User: The target is thioredoxin-dependent peroxiredoxin: MVAEGKKAPSFTLPDKDGSKYRLASSEADYTVLFFYPKDNTPGCTIEAKEFSKDINKFKKLNVEVVGVSGGDVDSKVKFAKKHKLKTRLLADKDFKVSQKYGFYGKKSFMGKTFNGIKRSTVILDKNRKVIKVFDRVKPRGHSKEVLEFIRSLTSQ

The starting minibinder is: NNERKIKDPFVKFVDDALDFLDFEIKRYEKLKKKRGLTKKEERELEFFRKMERLFDAITELYFKYFQ

Predicted complex (target, then binder):
Amino acid sequence: MVAEGKKAPSFTLPDKDGSKYRLASSEADYTVLFFYPKDNTPGCTIEAKEFSKDINKFKKLNVEVVGVSGGDVDSKVKFAKKHKLKTRLLADKDFKVSQKYGFYGKKSFMGKTFNGIKRSTVILDKNRKVIKVFDRVKPRGHSKEVLEFIRSLTSQ
Amino acid sequence: NNERKIKDPFVKFVDDALDFLDFEIKRYEKLKKKRGLTKKEERELEFFRKMERLFDAITELYFKYFQ
């Protein structure tokens, strides 16, 4: 699992655009990986739309914003098209990357337990060092929270 | 602020429901491929799929009124 100050696991996952996203090849000064439970739920939609609204602000800071969730590439394509999302959206179909990062585990709904992605965000530098982990993320306002944190790192 | 106090708990509930339903549907689908399903299990999978479609419709309604 990821921990601040430690190197994050590398991975390759398919992106919504049909390409393979390879974390080890990223050239951004910072990479924001936001892990969200499921495409098209209201919270995940709010979160993804807010990151898309802020995408040019992240680009200006040389920051890459990448969404990760279960499901296949077709689901990511449909999600992005429906909501005009502008971030990368990666298909972690078997949850292996989410598990390696420690963002997949037991959840409950109305007294029933099940497994799923726990809404989380990690910020990596260009060497894949974990700069910040946001756990138990609330979707509304989160993009701004991440943006403000990164601005504090860059001193402007 | 009233929007956050009212809308955010509703959003969380619908999110958690859809997350749970997705997990159960995938669990049954995996079981179906492995050994097939009993009649009871087929009815349970049908119920979960119908519930997922209802919660998807609730999500659509939410964004129609609270965009």

Reply: Every structure and binding effect here is a computed prediction, not a measurement.

User: The first trial combines F13I, D15L and T59Q. Binder Phe13 touches target Phe109, and Thr59 touches Pro42. Asp15 contacts Pro42, hydrogen-bonds to Thr41 and the Gly43 backbone, and pairs with Arg119. Is this likely to harm binding?

Reply: Yes, it is predicted to be very harmful, with no reliable binding pose. Leucine cannot supply aspartate's polar bonds, a plausible cause, though the mutations are not separated here.

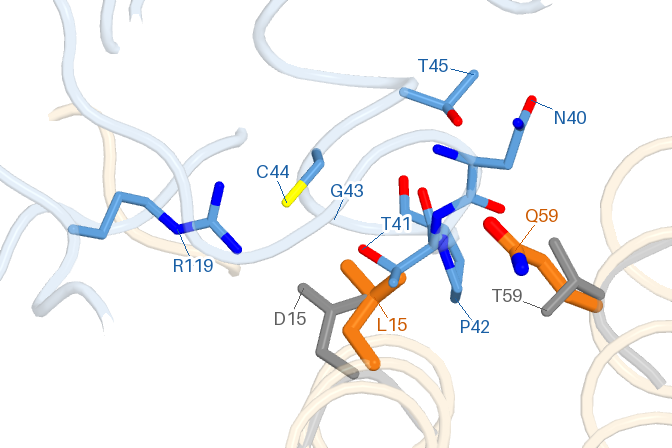
D15L and T59Q overlaid on the parent pose near target Thr41, Pro42 and Arg119, with old side chains gray, new ones orange and target residues blue. The close-ups each come from a single predicted structure, whose polar contacts are dashed; the description keeps to bonds found in a majority of the models.

User: Binder Arg4 only grazes target Arg140. What is the predicted consequence of R4Q?

Reply: None. Gln4 settles against Arg140, apparently adding little, so the parent sequence stays.

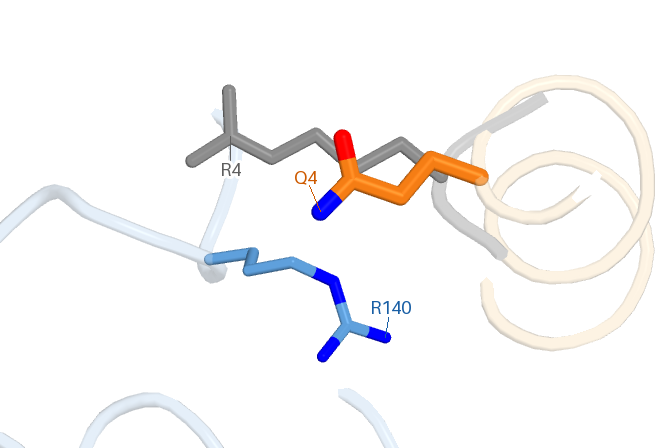
R4Q beside target Arg140.

User: Binder Asp22 forms a salt bridge with target Lys38. In what direction, if any, would D22R move binding?

Reply: Downward, by prediction. Arg22 still touches Lys38 and hydrogen-bonds to the target's Asp39 backbone. However, Lys38 loses binder Leu18 and Glu52 and pairs with Asp19 instead. A positive charge beside this lysine probably unsettles it.

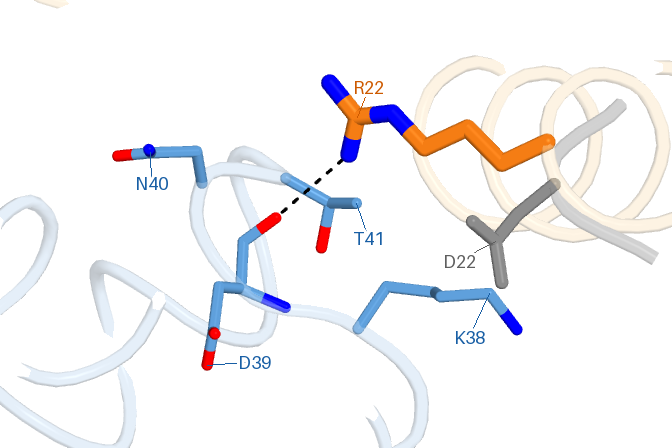
D22R near target Lys38 and Asp39.

User: Binder Asn2 has no steady target contact, and Lys7 hardly reaches target Arg140. Would N2F and K7E, with D22S at the Lys38 salt bridge, be a gain or a loss?

Reply: A predicted gain, and this becomes the parent sequence. Glu7 forms a salt bridge with Arg140, Ser22 still touches Lys38, and Phe2 makes no lasting contact. Binder Tyr62 also picks up target Pro42 and Ile46. Turning repulsion near Arg140 into attraction may help, but no mutation can take the credit alone.

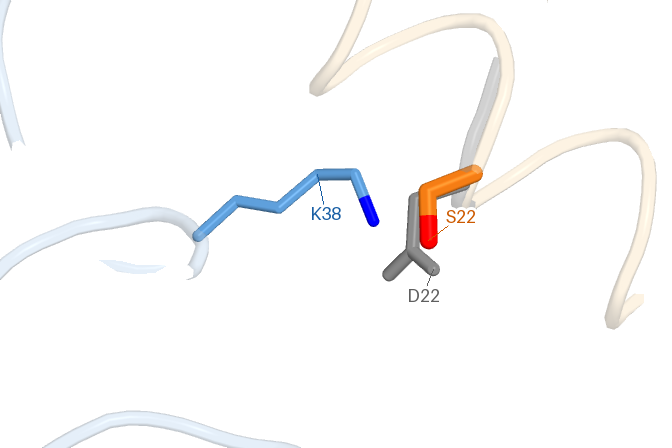
D22S beside target Lys38.

User: Binder Asp15 still bonds to target Thr41, Gly43 and Arg119, Thr59 touches Pro42, and Glu60 pairs with Lys82. Should D15F with T59S and E60F be considered a gain-of-binding variant?

Reply: No, it is predicted to lose binding heavily, and no dependable pose emerges. Both phenylalanines replace acids that faced positive charges, which may explain the result.

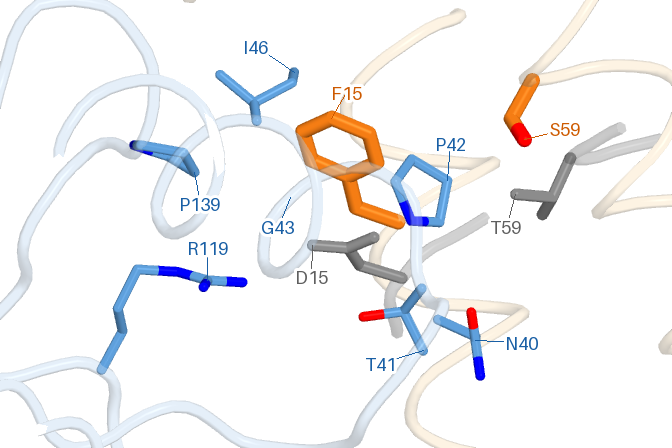
D15F and T59S near target Thr41, Pro42 and Arg119.

User: Assuming D15P alone were built, changing that same polar site, would it beat the parent sequence?

Reply: Probably not; it is predicted to fall far short. Pro15 rests on target Thr41 and Pro42 without aspartate's bonds. Binder Phe63 gains target Asn40 and His83, but Val11 slips from Pro42 and Ile46 toward Pro139, and Asp8 loses its Arg140 salt bridge. Asp15 looks like an anchor, although proline may also distort the first helix.

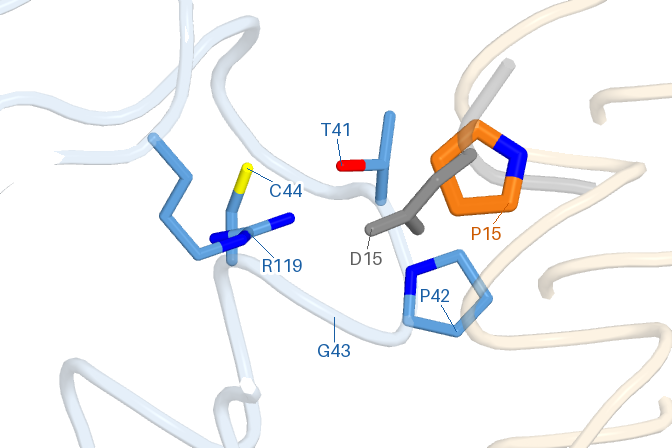
D15P near target Thr41, Gly43 and Arg119.

User: Binder Ser22 touches target Lys38, and Glu52 pairs with it. Are S22Q and E52Y, plus D15L at the Arg119 site, likely to be harmful?

Reply: Yes, severely so in the prediction, which yields no trustworthy pose. Losing Glu52's charge may contribute, but removal of Asp15 is common to every large drop so far.

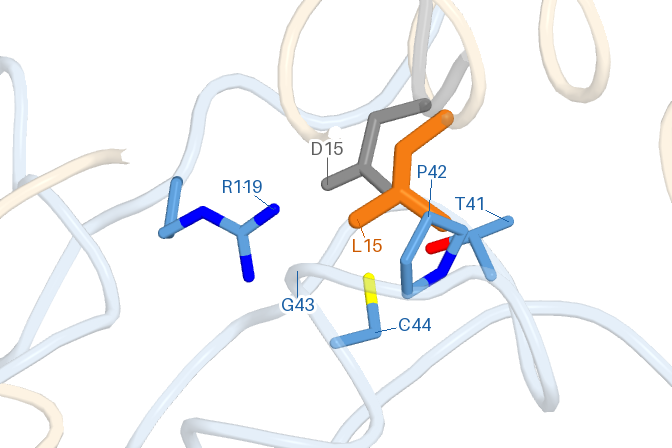
D15L overlaid on the parent pose near target Thr41, Gly43 and Arg119.

User: Binder Asp19 pairs with target Lys107 and touches Phe114, while Phe23 lies against Phe114 and Asn115. What verdict describes D19Y and F23L, plus E52I at the Lys38 salt bridge?

Reply: Decline, as modelled. Tyr19 spreads across target Pro37, Lys38, Lys107, Phe114 and Gly116 and hydrogen-bonds to the Ile117 backbone. Leu23 keeps only Phe114, Ile52 has no steady partner, and binder Glu7 and Asp8 lose their Arg140 salt bridges. The broader packing seemingly cannot replace the lost charge pairs.

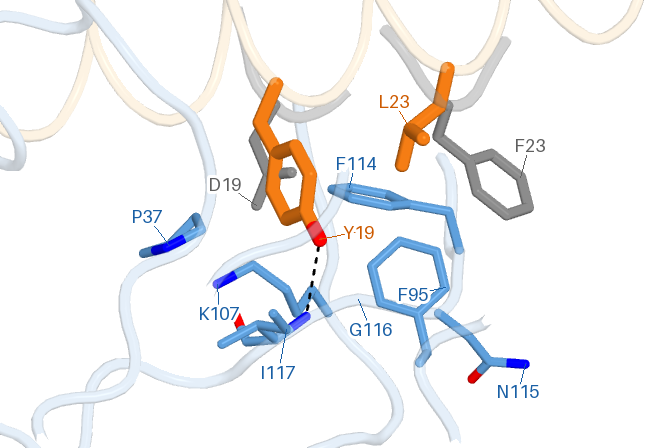
D19Y and F23L near target Lys107, Phe114 and Ile117.

User: Binder Thr59, in the second helix, rests on target Pro42. Which way, if any, would T59S alone move binding?

Reply: Upward, by prediction, making this the parent sequence. Ser59 keeps Pro42, while binder Asp15 adds a hydrogen bond to the target's Cys44 backbone and Glu3 pairs with Arg140. Binder Tyr62 loses its Arg140 hydrogen bond, and Phe63 leaves Ile46. Removing a methyl group may let the helices seat better around Pro42. The earlier drop involving T59S therefore probably came from its companion mutations.

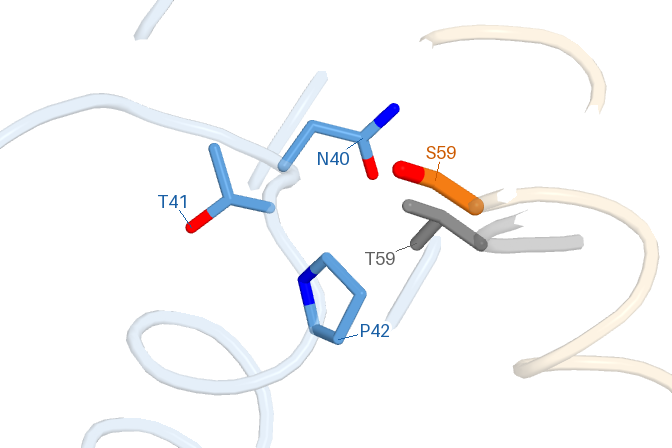
T59S beside target Asn40, Thr41 and Pro42.

User: Binder Phe20 lies against target Phe109, Lys112 and Phe114. Would F20T be a gain or a loss?

Reply: A predicted loss. Thr20 reaches only Phe114, and is probably too small to cover this aromatic patch.

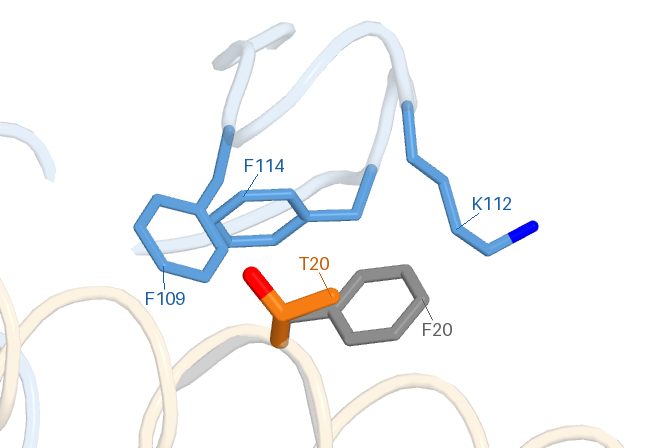
F20T near target Phe109, Lys112 and Phe114.

User: Binder Asp16 also touches target Phe109. Does D16T count as a gain-of-binding variant?

Reply: No, it is predicted to be neutral and is not kept. Thr16 touches Phe114 as well as Phe109, and the acid's charge seems unnecessary here.

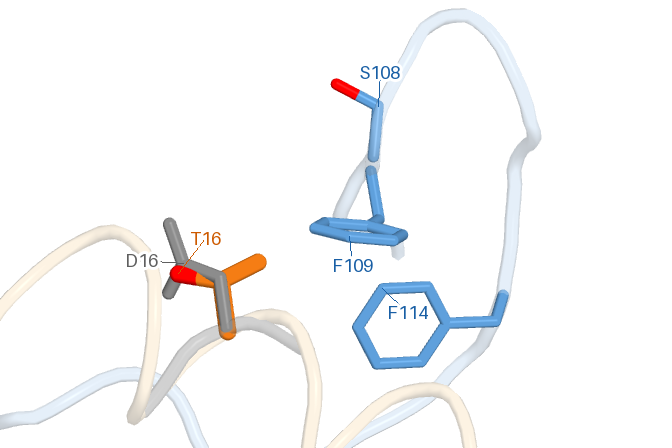
D16T near target Phe109 and Phe114.

User: Binder Val11 covers target Pro42 and Ile46, Asp15 bonds to Thr41, Gly43, Cys44 and Arg119, and Phe23 touches Phe114 and Asn115. Would a variant with V11Y, D15E and F23L beat the parent sequence?

Reply: Probably not; it is expected to fall far short. The pose shifts, with Tyr11 trading its packing for a hydrogen bond to the Gly43 backbone. Glu15 keeps the Arg119 salt bridge but loses the hydrogen bonds, Leu23 holds only Phe114, and binder Glu3 and Glu7 leave Arg140. Aspartate's short reach may matter alongside its charge, though tyrosine's bulk could also drive the shift.

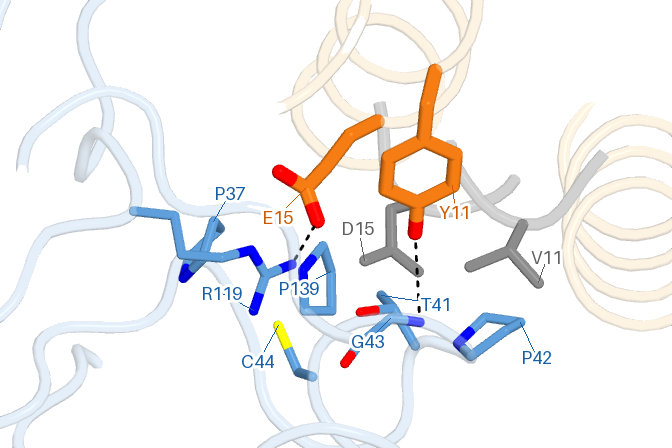
D15E and V11Y near target Pro42, Gly43 and Arg119.

User: Binder Leu18 rests against target Lys38 and Thr41. Is L18T likely to hurt binding?

Reply: No, it is predicted to be neutral, so Leu18 stays. Thr18 keeps the same partners. Binder Ser22 and Glu60 gain hydrogen bonds to target Lys38 and Asn40 respectively, while Asp15 loses some packing on Thr41. This fairly polar surface apparently accepts either residue.

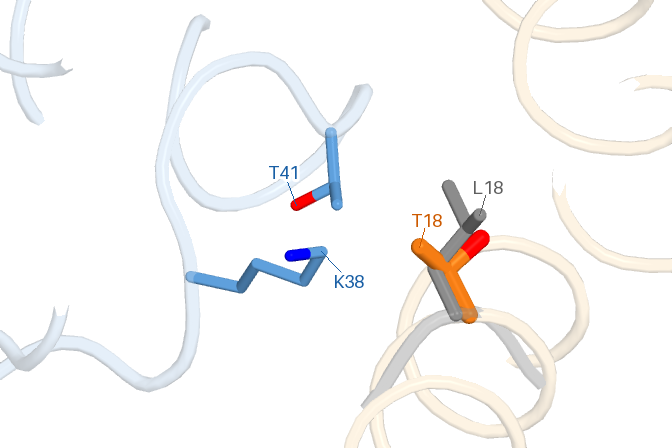
L18T beside target Lys38 and Thr41.

User: Binder Tyr62 touches target Pro42 and Ile46. What is the expected effect of Y62L?

Reply: None. Leu62 keeps Pro42, and binder Phe66 takes over Ile46, perhaps compensating. The parent sequence is unchanged.

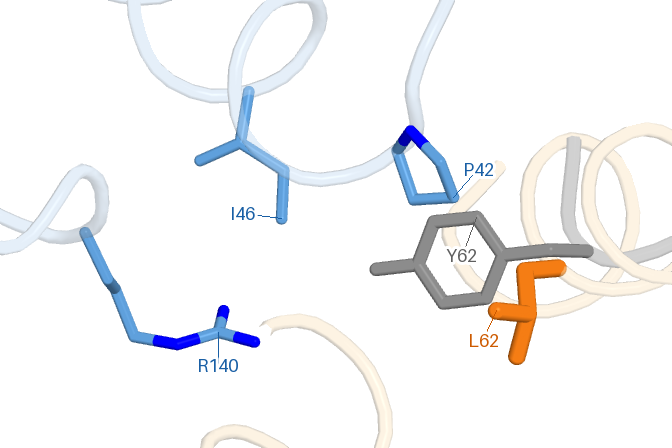
Y62L near target Pro42 and Ile46.

User: Binder Ala17 touches target Phe109, Phe20 spans Phe109, Lys112 and Phe114, and Ser59 meets Pro42. In what direction would A17V, F20W and S59W together move binding, if at all?

Reply: Sharply downward, by prediction. Val17 and Trp20 keep the old partners, while Trp59 presses on target Asn40, Thr41, Pro42 and Thr45. Binder Glu3 and Asp8 lose their Arg140 salt bridges. Crowding at position 59 would fit the benefit of serine there, but all three mutations add bulk.

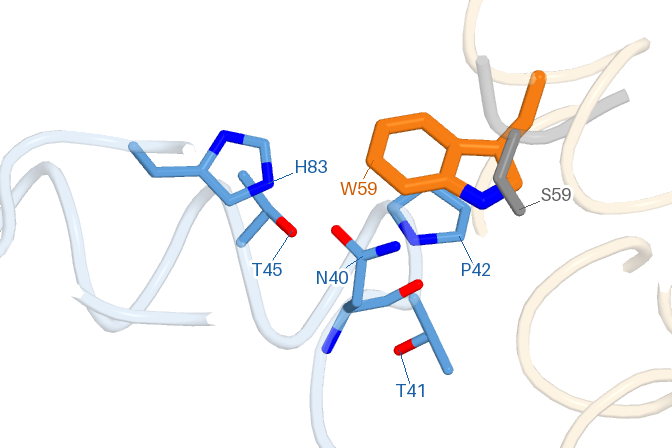
S59W near target Asn40, Thr41, Pro42 and Thr45.

User: Binder Phe13 lies against target Phe109 and Met110. Would F13L be a gain or a loss?

Reply: Neither one, as computed, and it is not carried forward. Leu13 only brushes Phe109, suggesting that this contact contributes less than Phe20's.

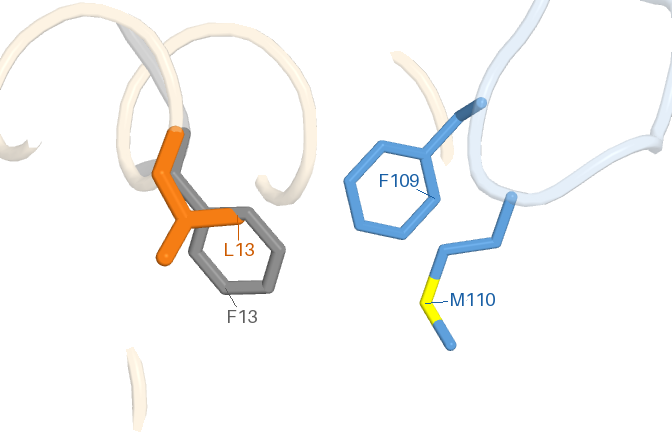
F13L near target Phe109 and Met110.

User: Binder Phe23 rests on target Phe114 and Asn115. Should F23H be considered a gain-of-binding variant?

Reply: No, predicted binding is about level, so Phe23 stays. His23 keeps a ring against Phe114 and hydrogen-bonds to the Asn115 backbone, while binder Glu3 loses some packing on Arg140. A polar ring seems to serve equally well.

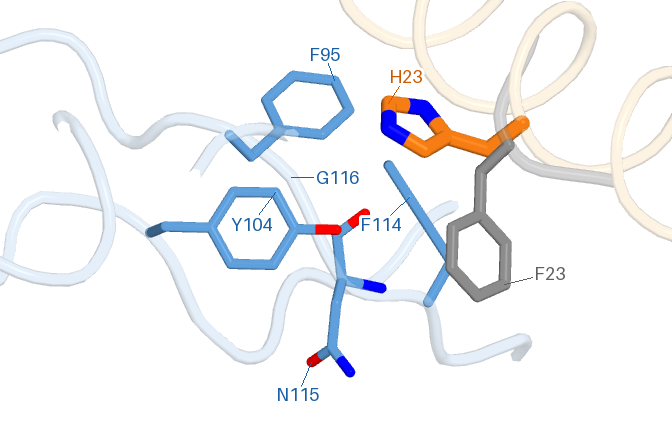
F23H near target Phe114 and Asn115.

User: Which design is best overall?

Reply: The one carrying N2F, K7E, D22S and T59S, which has a confidently modelled interface and is predicted to bind better than the start: NFERKIEDPFVKFVDDALDFLSFEIKRYEKLKKKRGLTKKEERELEFFRKMERLFDAISELYFKYFQ

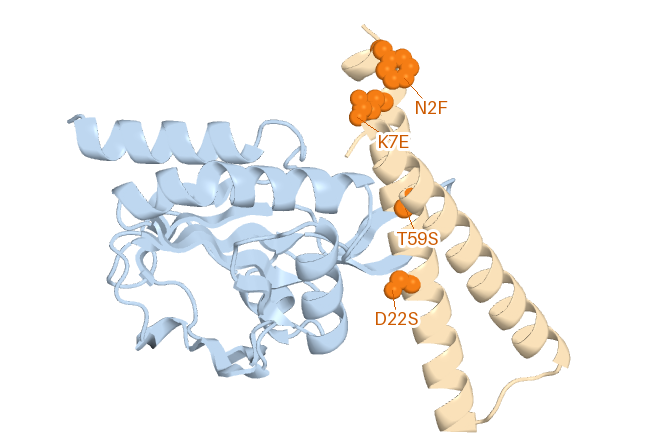
The final complex, with the target pale blue, the binder pale orange and side chains that differ from the start as orange spheres.

User: What does this target want from a binder?

Reply: Above all, the predictions favor aspartate at binder position 15, bonding to target Thr41, the Gly43 and Cys44 backbone, and Arg119. Every variant replacing it fares far worse, though only proline is tested alone.

Around target Pro42, they favor a small serine at binder position 59, with Val11, Val14, Tyr62 and Phe63 providing nonpolar cover. The target's Phe109 and Phe114 patch appears to need a large hydrophobic side chain such as binder Phe20. Acids complement the surrounding positive charges: binder Glu3, Glu7 and Asp8 face target Arg140, Asp19 faces Lys107, and Glu60 faces Lys82, although their individual contributions are not isolated.

Binder positions 4, 13, 16, 18, 23 and 62 tolerate the single mutations tried. The predictions argue against arginine beside target Lys38, shrinking binder Phe20 to threonine and, less certainly, adding bulk at positions 11 and 59. Extra contacts do not ensure better predicted binding, especially when existing hydrogen bonds and salt bridges give way.